Designing a minibinder against an OmpR family response regulator from Microvirga

This site poses a problem of mixed chemistry. A mostly helical surface exposes an aromatic ring and several small apolar side chains among acidic residues, so a binder must cover greasy surface while accommodating negative charge nearby. The target is a DNA-binding response regulator of the OmpR family from Microvirga, possibly just one domain of it, and the binder has 77 residues. Nothing here is measured: all structures and effects are predicted.

Target sequence: MRILILEDDPAIAFDLQAILEGEGHEIVDSVSSLAEVYEHIDDDLDCALLDIDVVGGKSFGVAEMLMERHIPFAFVSASNPSDLPCNLQEAAFVAKPFEERALLRAVMDIAPHQFPC

Starting design: NIEDSAEKFLNLLERAILRGDPIEMVESYIVTFLKFFRRMKRKGMYTPRVRRLERRLNRLIKMFKRKYGVGGWRPPQ

Co-folded model of the target and the binder:
Amino acid sequence: MRILILEDDPAIAFDLQAILEGEGHEIVDSVSSLAEVYEHIDDDLDCALLDIDVVGGKSFGVAEMLMERHIPFAFVSASNPSDLPCNLQEAAFVAKPFEERALLRAVMDIAPHQFPC
Amino acid sequence: NIEDSAEKFLNLLERAILRGDPIEMVESYIVTFLKFFRRMKRKGMYTPRVRRLERRLNRLIKMFKRKYGVGGWRPPQ
Repeated sequence: MRILILEDDPAIAFDLQAILEGEGHEIVDSVSSLAEVYEHIDDDLDCALLDIDVVGGKSFGVAEMLMERHIPFAFVSASNPSDLPCNLQEAAFVAKPFEERALLRAVMDIAPHQFPC
Repeated sequence: NIEDSAEKFLNLLERAILRGDPIEMVESYIVTFLKFFRRMKRKGMYTPRVRRLERRLNRLIKMFKRKYGVGGWRPPQ
């Protein structure tokens, strides 16, 4: 899958990229700010992984934009999923700290029909 | 490319050590690298370039121990 990462902690961003590329996914980019996500909106993305608190604020507006574009996504965050806005409560969520298997399961669950294998 | 990303992250670790960043941050970066190299070996992706990056990490760990006065520091597990 072609995946965009929004994460402003370099260690977490690198860990996500290493896990996902080790499983054969392509990381289109790993960006640290909300503004940078919009640079990839016209890319051919299969899904996105969103930290909630990043440079520029919370990623809820980005999540809503991805929903409008029918781009699957999951939150990867230390926040409590019960604190999500109501319209985002059904979004896939991976709690930090995360295990490799939990991350990989979440990615496959949000885009199972977009992945030919 | 993950090998390029690993090199950039090693540069960040080196700068963090030289700046004297909080020990918890530096430890977190080192642990992330130890997990990365373990994964690359497990996946059969332990290329000559990855081995050179691991040797560079080992030198940075020695620098970390000296600068932070933690000669007894051991990586987790």

The binder's first two helices lie against the target's helix around Phe14, and the second brings lysines and arginines to the target's Asp15, Glu23 and Glu100.

Round 1. The F33L variant looks, in prediction, like a better binder than the starting design. Position 33, in the binder's second helix, rests on the target's Phe14 both before and after, while the binder's Ile2 loses its contact with that ring. Leucine may fit beside the ring more comfortably, though the contacts do not show why. F33L is carried forward.

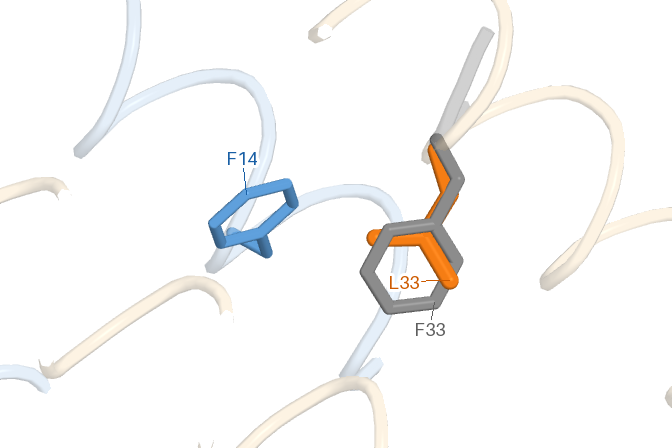
F33L beside the target's Phe14, with the old side chain gray, the new one orange and target residues blue. Dashes in these pictures mark polar contacts in a single prediction; the text goes by what most predictions agree on, which may be fewer bonds.

Round 2. The variant with L12I, F36S and R42Q shows greatly reduced predicted binding compared with the best design so far. The binder's Leu12 grazes the target's Pro10, whereas isoleucine makes no lasting contact. Phe36 covers the target's Phe14 and Ala18, but serine reaches only Phe14, and Gln42 gives up arginine's salt bridge to the target's Glu100. Apolar cover and a charge pair go together, so no single edit can be blamed. All three are dropped.

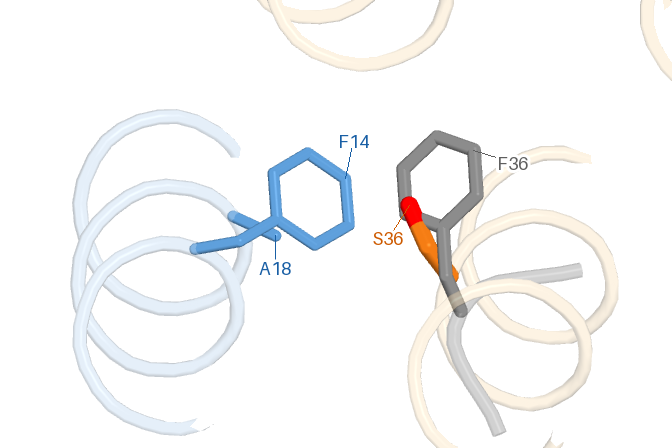
F36S with the target's Phe14 and Ala18.

Round 3. With M45R, the binder is predicted to bind about as strongly as the best design so far. Met45 sits in a binder loop and skims the target's Gly22; arginine skims Glu21 as well but forms no salt bridge. A positive charge merely near an acid seems to add little, and the edit is not kept.

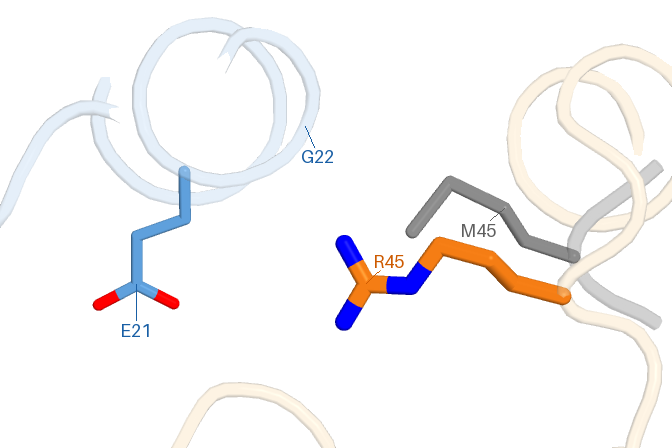
M45R near the target's Glu21 and Gly22.

Round 4. The binder with R39L is expected to bind about as avidly as the best design so far. Arg39, in the second helix, pairs with the target's Asp15 and Glu100 and leans on Ile19. Leucine loses both salt bridges but lies against Ala18 and Ile19. The added apolar contact plausibly offsets the lost charge pairs. Arg39 stays.

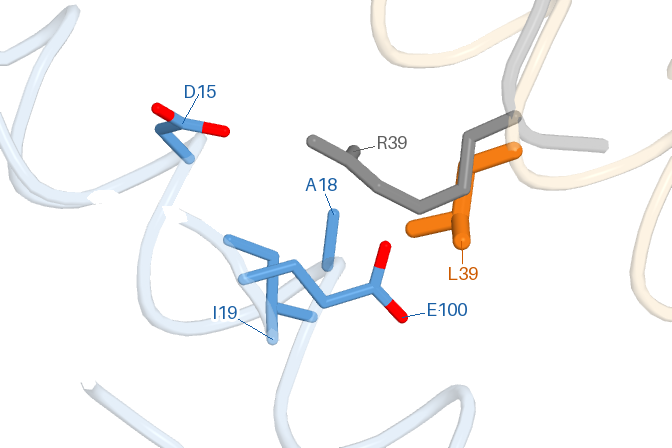
R39L among the target's Asp15, Ala18, Ile19 and Glu100.

Round 5. N1H, T32F and L33I together give a binder predicted to be far looser than the best design so far. Beforehand, the binder's Asn1 brushes the target's Glu21, Thr32 sits on Ala11 and Phe14, and Leu33 meets Phe14. The variant cannot be placed reliably on the target, so its contacts are unknown. A bulky ring at 32 could crowd the interface, or a beta-branched residue at 33 could disturb it, but the effects cannot be separated. None is kept.

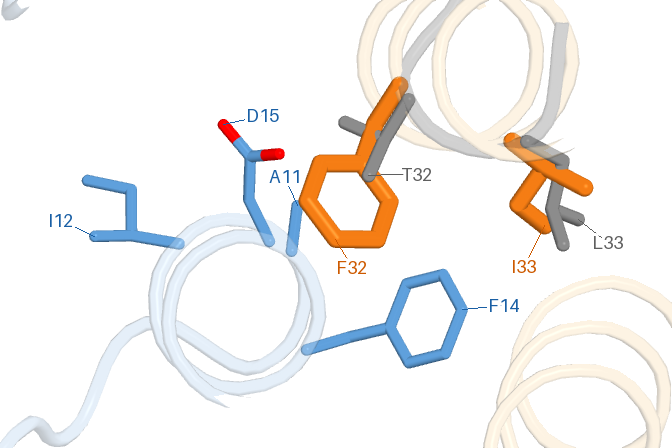
T32F and L33I, laid onto the earlier design's pose, with the target's Ala11, Ile12, Phe14 and Asp15.

Round 6. The F9H variant is modelled as a much worse binder than the best design so far. Phe9, in the binder's first helix, spans the target's Pro10, Ala11 and Phe14; with histidine, no dependable bound arrangement emerges. A smaller, more polar ring is probably a poor match for three apolar partners. Phe9 stays.

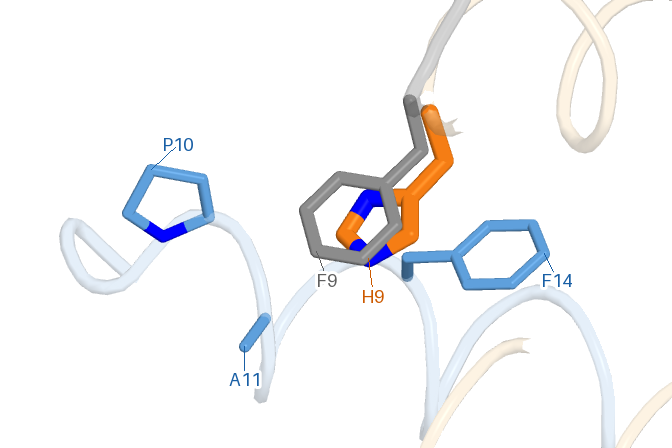
F9H with the target's Pro10, Ala11 and Phe14.

Round 7. The I2V variant shows improved predicted binding over the best design so far. At the start of the first helix, valine keeps isoleucine's contact with the target's Ala18 and its backbone hydrogen bond to Glu21, though it packs less against Glu21. The binder's Ser5 now also rests on the target's Gln17 and hydrogen bonds to Glu21. Trimming one carbon may let this end of the helix settle while still covering Ala18. I2V joins F33L.

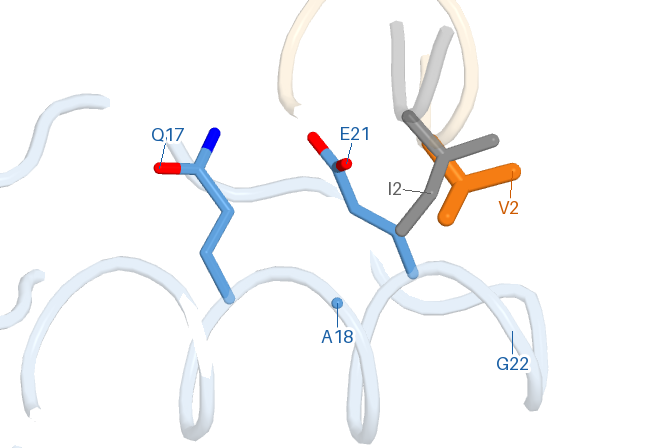
I2V with the target's Gln17, Ala18, Glu21 and Gly22.

Round 8. With V2A, the binder is computed to bind far more weakly than the best design so far. The backbone hydrogen bond to the target's Glu21 survives, but alanine no longer reaches Ala18, and the binder's Ser5 loses both contacts it has just gained. Position 2 apparently needs enough apolar bulk to seat the helix. Val2 stays.

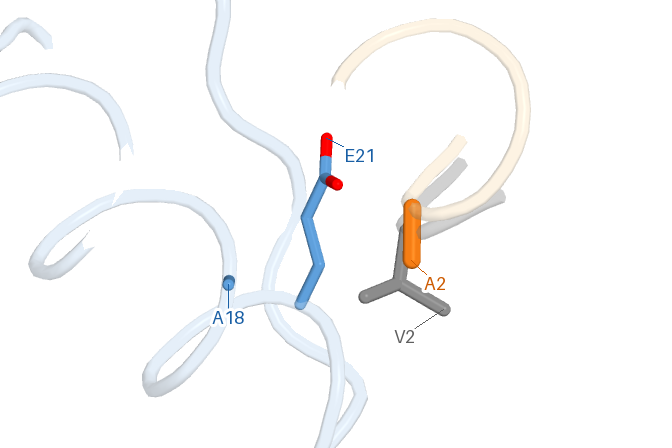
V2A with the target's Ala18 and Glu21.

Round 9. The binder with K43L is expected to bind less avidly than the best design so far. Lys43, late in the second helix, forms salt bridges with the target's Glu23 and Glu100, while leucine only lies against Gly22. Unlike the swap at 39, this one finds no apolar side chain to cover, which may be why the lost charge goes uncompensated. Lys43 stays.

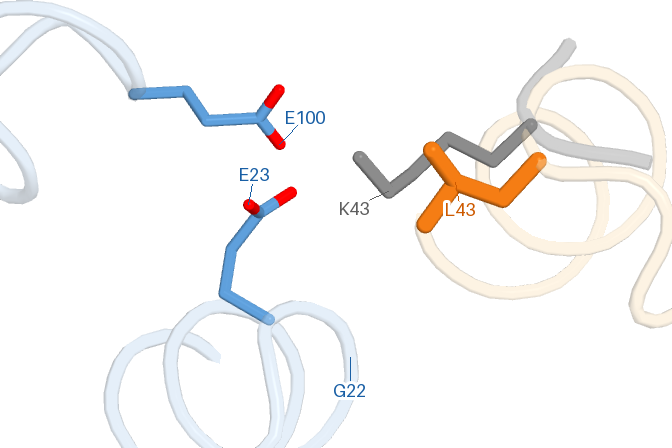
K43L near the target's Gly22, Glu23 and Glu100.

Round 10. L12M is probably indistinguishable from the best design so far in predicted binding. In the binder's first helix, methionine turns leucine's glancing touch on the target's Pro10 into real packing. That extra contact at the edge of the site brings no evident benefit, and the edit is set aside.

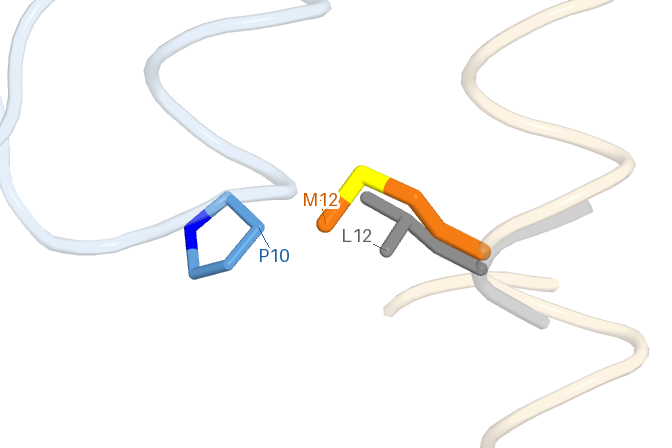
L12M beside the target's Pro10.

Round 11. The variant with S5T, L12F and F64W looks, in the model, like a better binder than the best design so far. Thr5 retains serine's packing on the target's Phe14 and Gln17 and its hydrogen bonds to Gln17 and Glu21. Phe12 packs against Pro10, while position 64, in the binder's third helix, makes no stable target contact with either ring. The binder's Tyr29 loses a contact with Pro10, and Arg39 its salt bridge to Glu100. Threonine's methyl group or the ring at 12 could improve the fit, but no edit is isolated, and methionine reaches Pro10 without a gain. All three are carried forward.

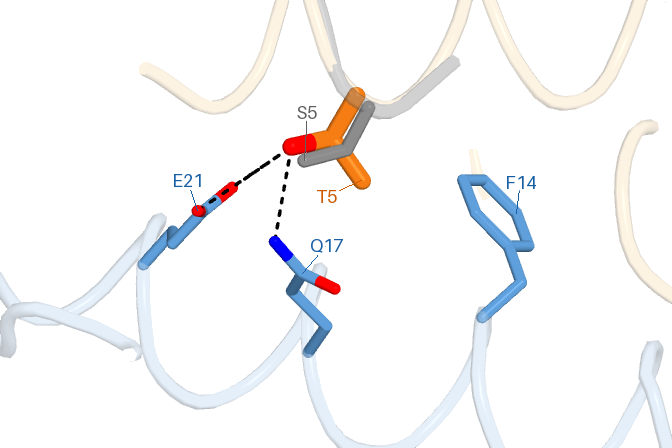
S5T with the target's Phe14, Gln17 and Glu21.

Round 12. The T5P variant shows sharply reduced predicted binding relative to the best design so far. Proline still touches the target's Phe14 and Gln17 but has no hydroxyl, and the hydrogen bonds to Gln17 and Glu21 disappear. The binder's Arg39 regains its bridge to Glu100, but Val2 leaves Ala18, Thr32 leaves Asp15, and Lys43 parts from Glu100. Both the missing hydroxyl and proline's tendency to distort helices may contribute. Thr5 stays.

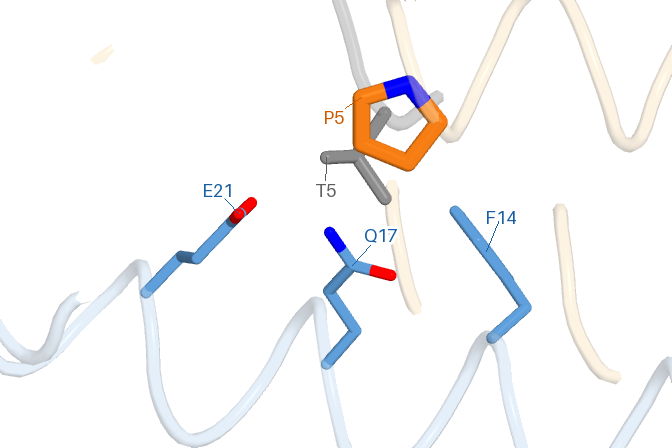
T5P with the target's Phe14, Gln17 and Glu21.

Round 13. With R74K, the binder is predicted to bind about as strongly as the best design so far. This loop position near the binder's C-terminus makes no sustained target contact with either residue, and the charge is unchanged, so little effect is unsurprising. The edit is not kept.

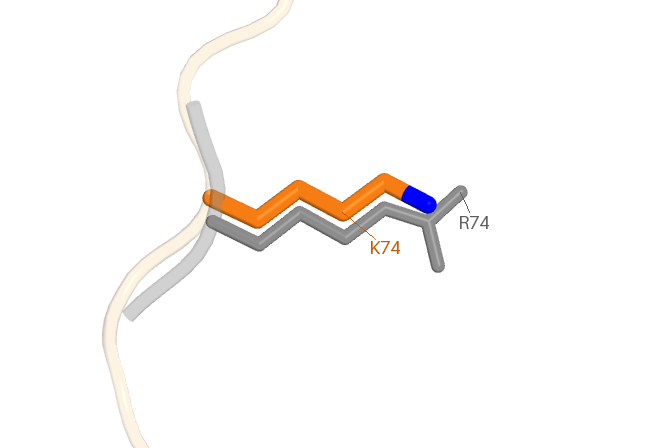
R74K, with no target residue close enough to draw.

Round 14. The binder with L18K is expected to bind about as avidly as the best design so far. Position 18 of the binder's first helix lies outside the interface as leucine or lysine. Adding positive charge there seems to do nothing for binding, despite the acidic site. Leu18 stays.

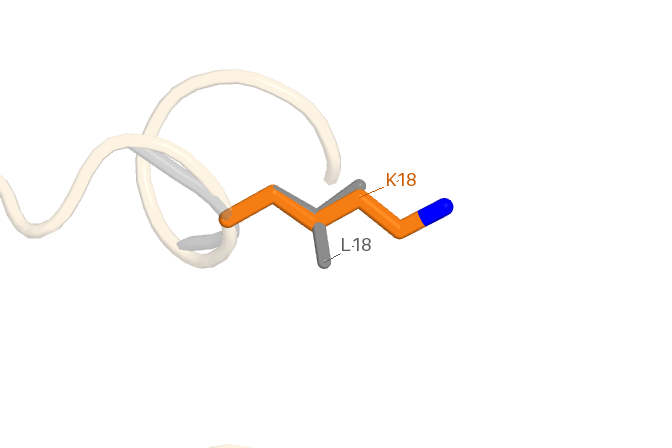
L18K, with no target residue near enough to show.

Round 15. K35R leaves predicted binding much the same as in the best design so far. From the binder's second helix, lysine and arginine each form a salt bridge with the target's Asp15, which suggests that either long cation will serve. Lys35 stays.

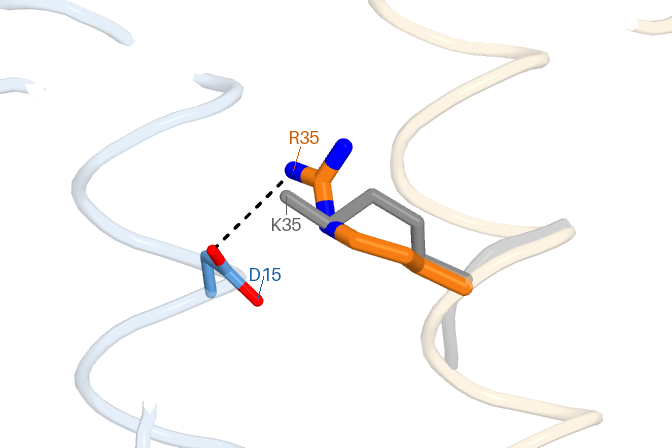
K35R with the target's Asp15.

Round 16. The F9W variant is modelled as a far worse binder than the best design so far. Tryptophan keeps phenylalanine's contacts with the target's Pro10 and Phe14 but loses Ala11. The binder's Val2 also comes off Ala18, and Ala6 off Phe14, as though the larger ring props the first helix away. Together with the histidine result, this suggests that both size and apolar character matter here. Phe9 stays.

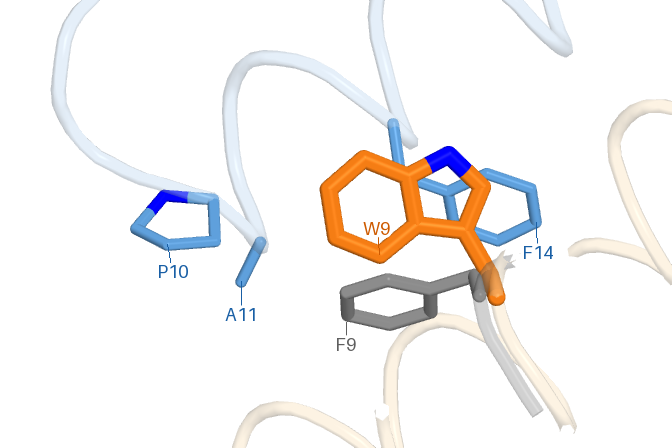
F9W with the target's Pro10, Ala11 and Phe14.

Round 17. The F36L variant shows much weaker predicted binding than the best design so far. The binder's Phe36 covers the target's Phe14 and Ala18, whereas leucine only grazes Ala18. Thr5 loses its hydrogen bond to Gln17 and Ala6 its contact with Phe14, although Arg39 recovers its bridge to Glu100. The ring's reach appears necessary, consistent with the round containing F36S. Phe36 stays.

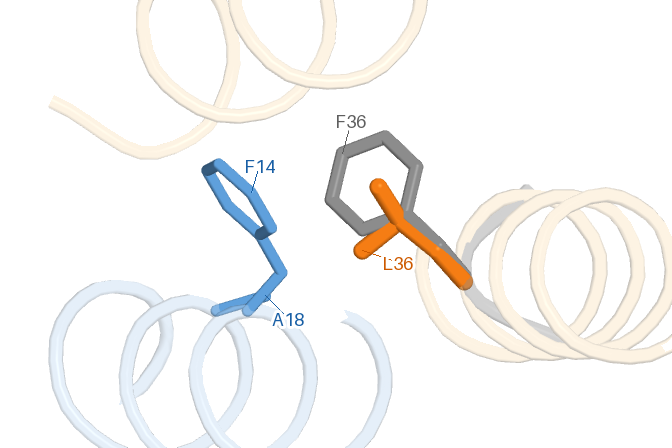
F36L with the target's Phe14 and Ala18.

The best design overall is the one from round 11, carrying I2V, S5T, L12F, F33L and F64W. It is predicted to bind far better than the starting design, and its interface is modelled with confidence.

Final design: NVEDTAEKFLNFLERAILRGDPIEMVESYIVTLLKFFRRMKRKGMYTPRVRRLERRLNRLIKMWKRKYGVGGWRPPQ

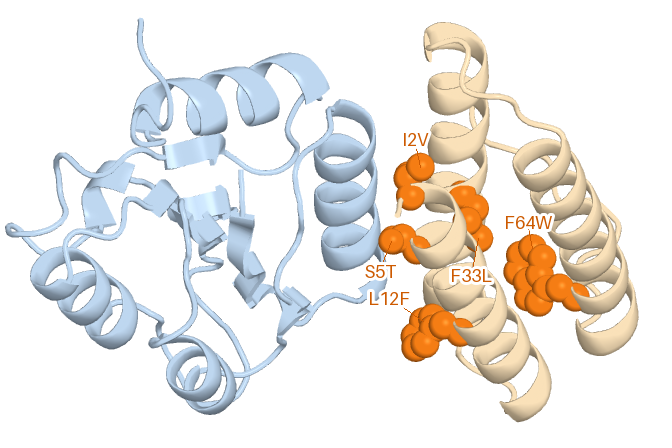
The final complex, with the target pale blue, the binder pale orange and side chains that differ from the start as orange spheres.

The predictions favor a closely fitted apolar collar around the target's Phe14. Binder position 9 wants phenylalanine, spanning Pro10, Ala11 and Phe14, and position 36 wants another, linking Phe14 to Ala18. Leucine is preferred to phenylalanine at 33, and the small Ala6 and Thr32 complete the collar. Valine at 2 covers Ala18 and does better than isoleucine or alanine. At 5, a small hydroxyl side chain supplies hydrogen bonds to the target's Gln17 and Glu21.

Along the acidic edge, the predictions favor a positive charge at binder position 43, facing Glu23 and Glu100. Position 35 accepts lysine or arginine opposite Asp15, and 39 accepts arginine or leucine. Arg42 pairs with Glu100 and Phe12 covers Pro10, but neither has its contribution isolated. The changes to avoid are a polar or oversized ring at 9, loss of the ring at 36, too small a residue at 2, proline at 5 and leucine at 43. Extra positive charge that finds no partner brings no predicted gain.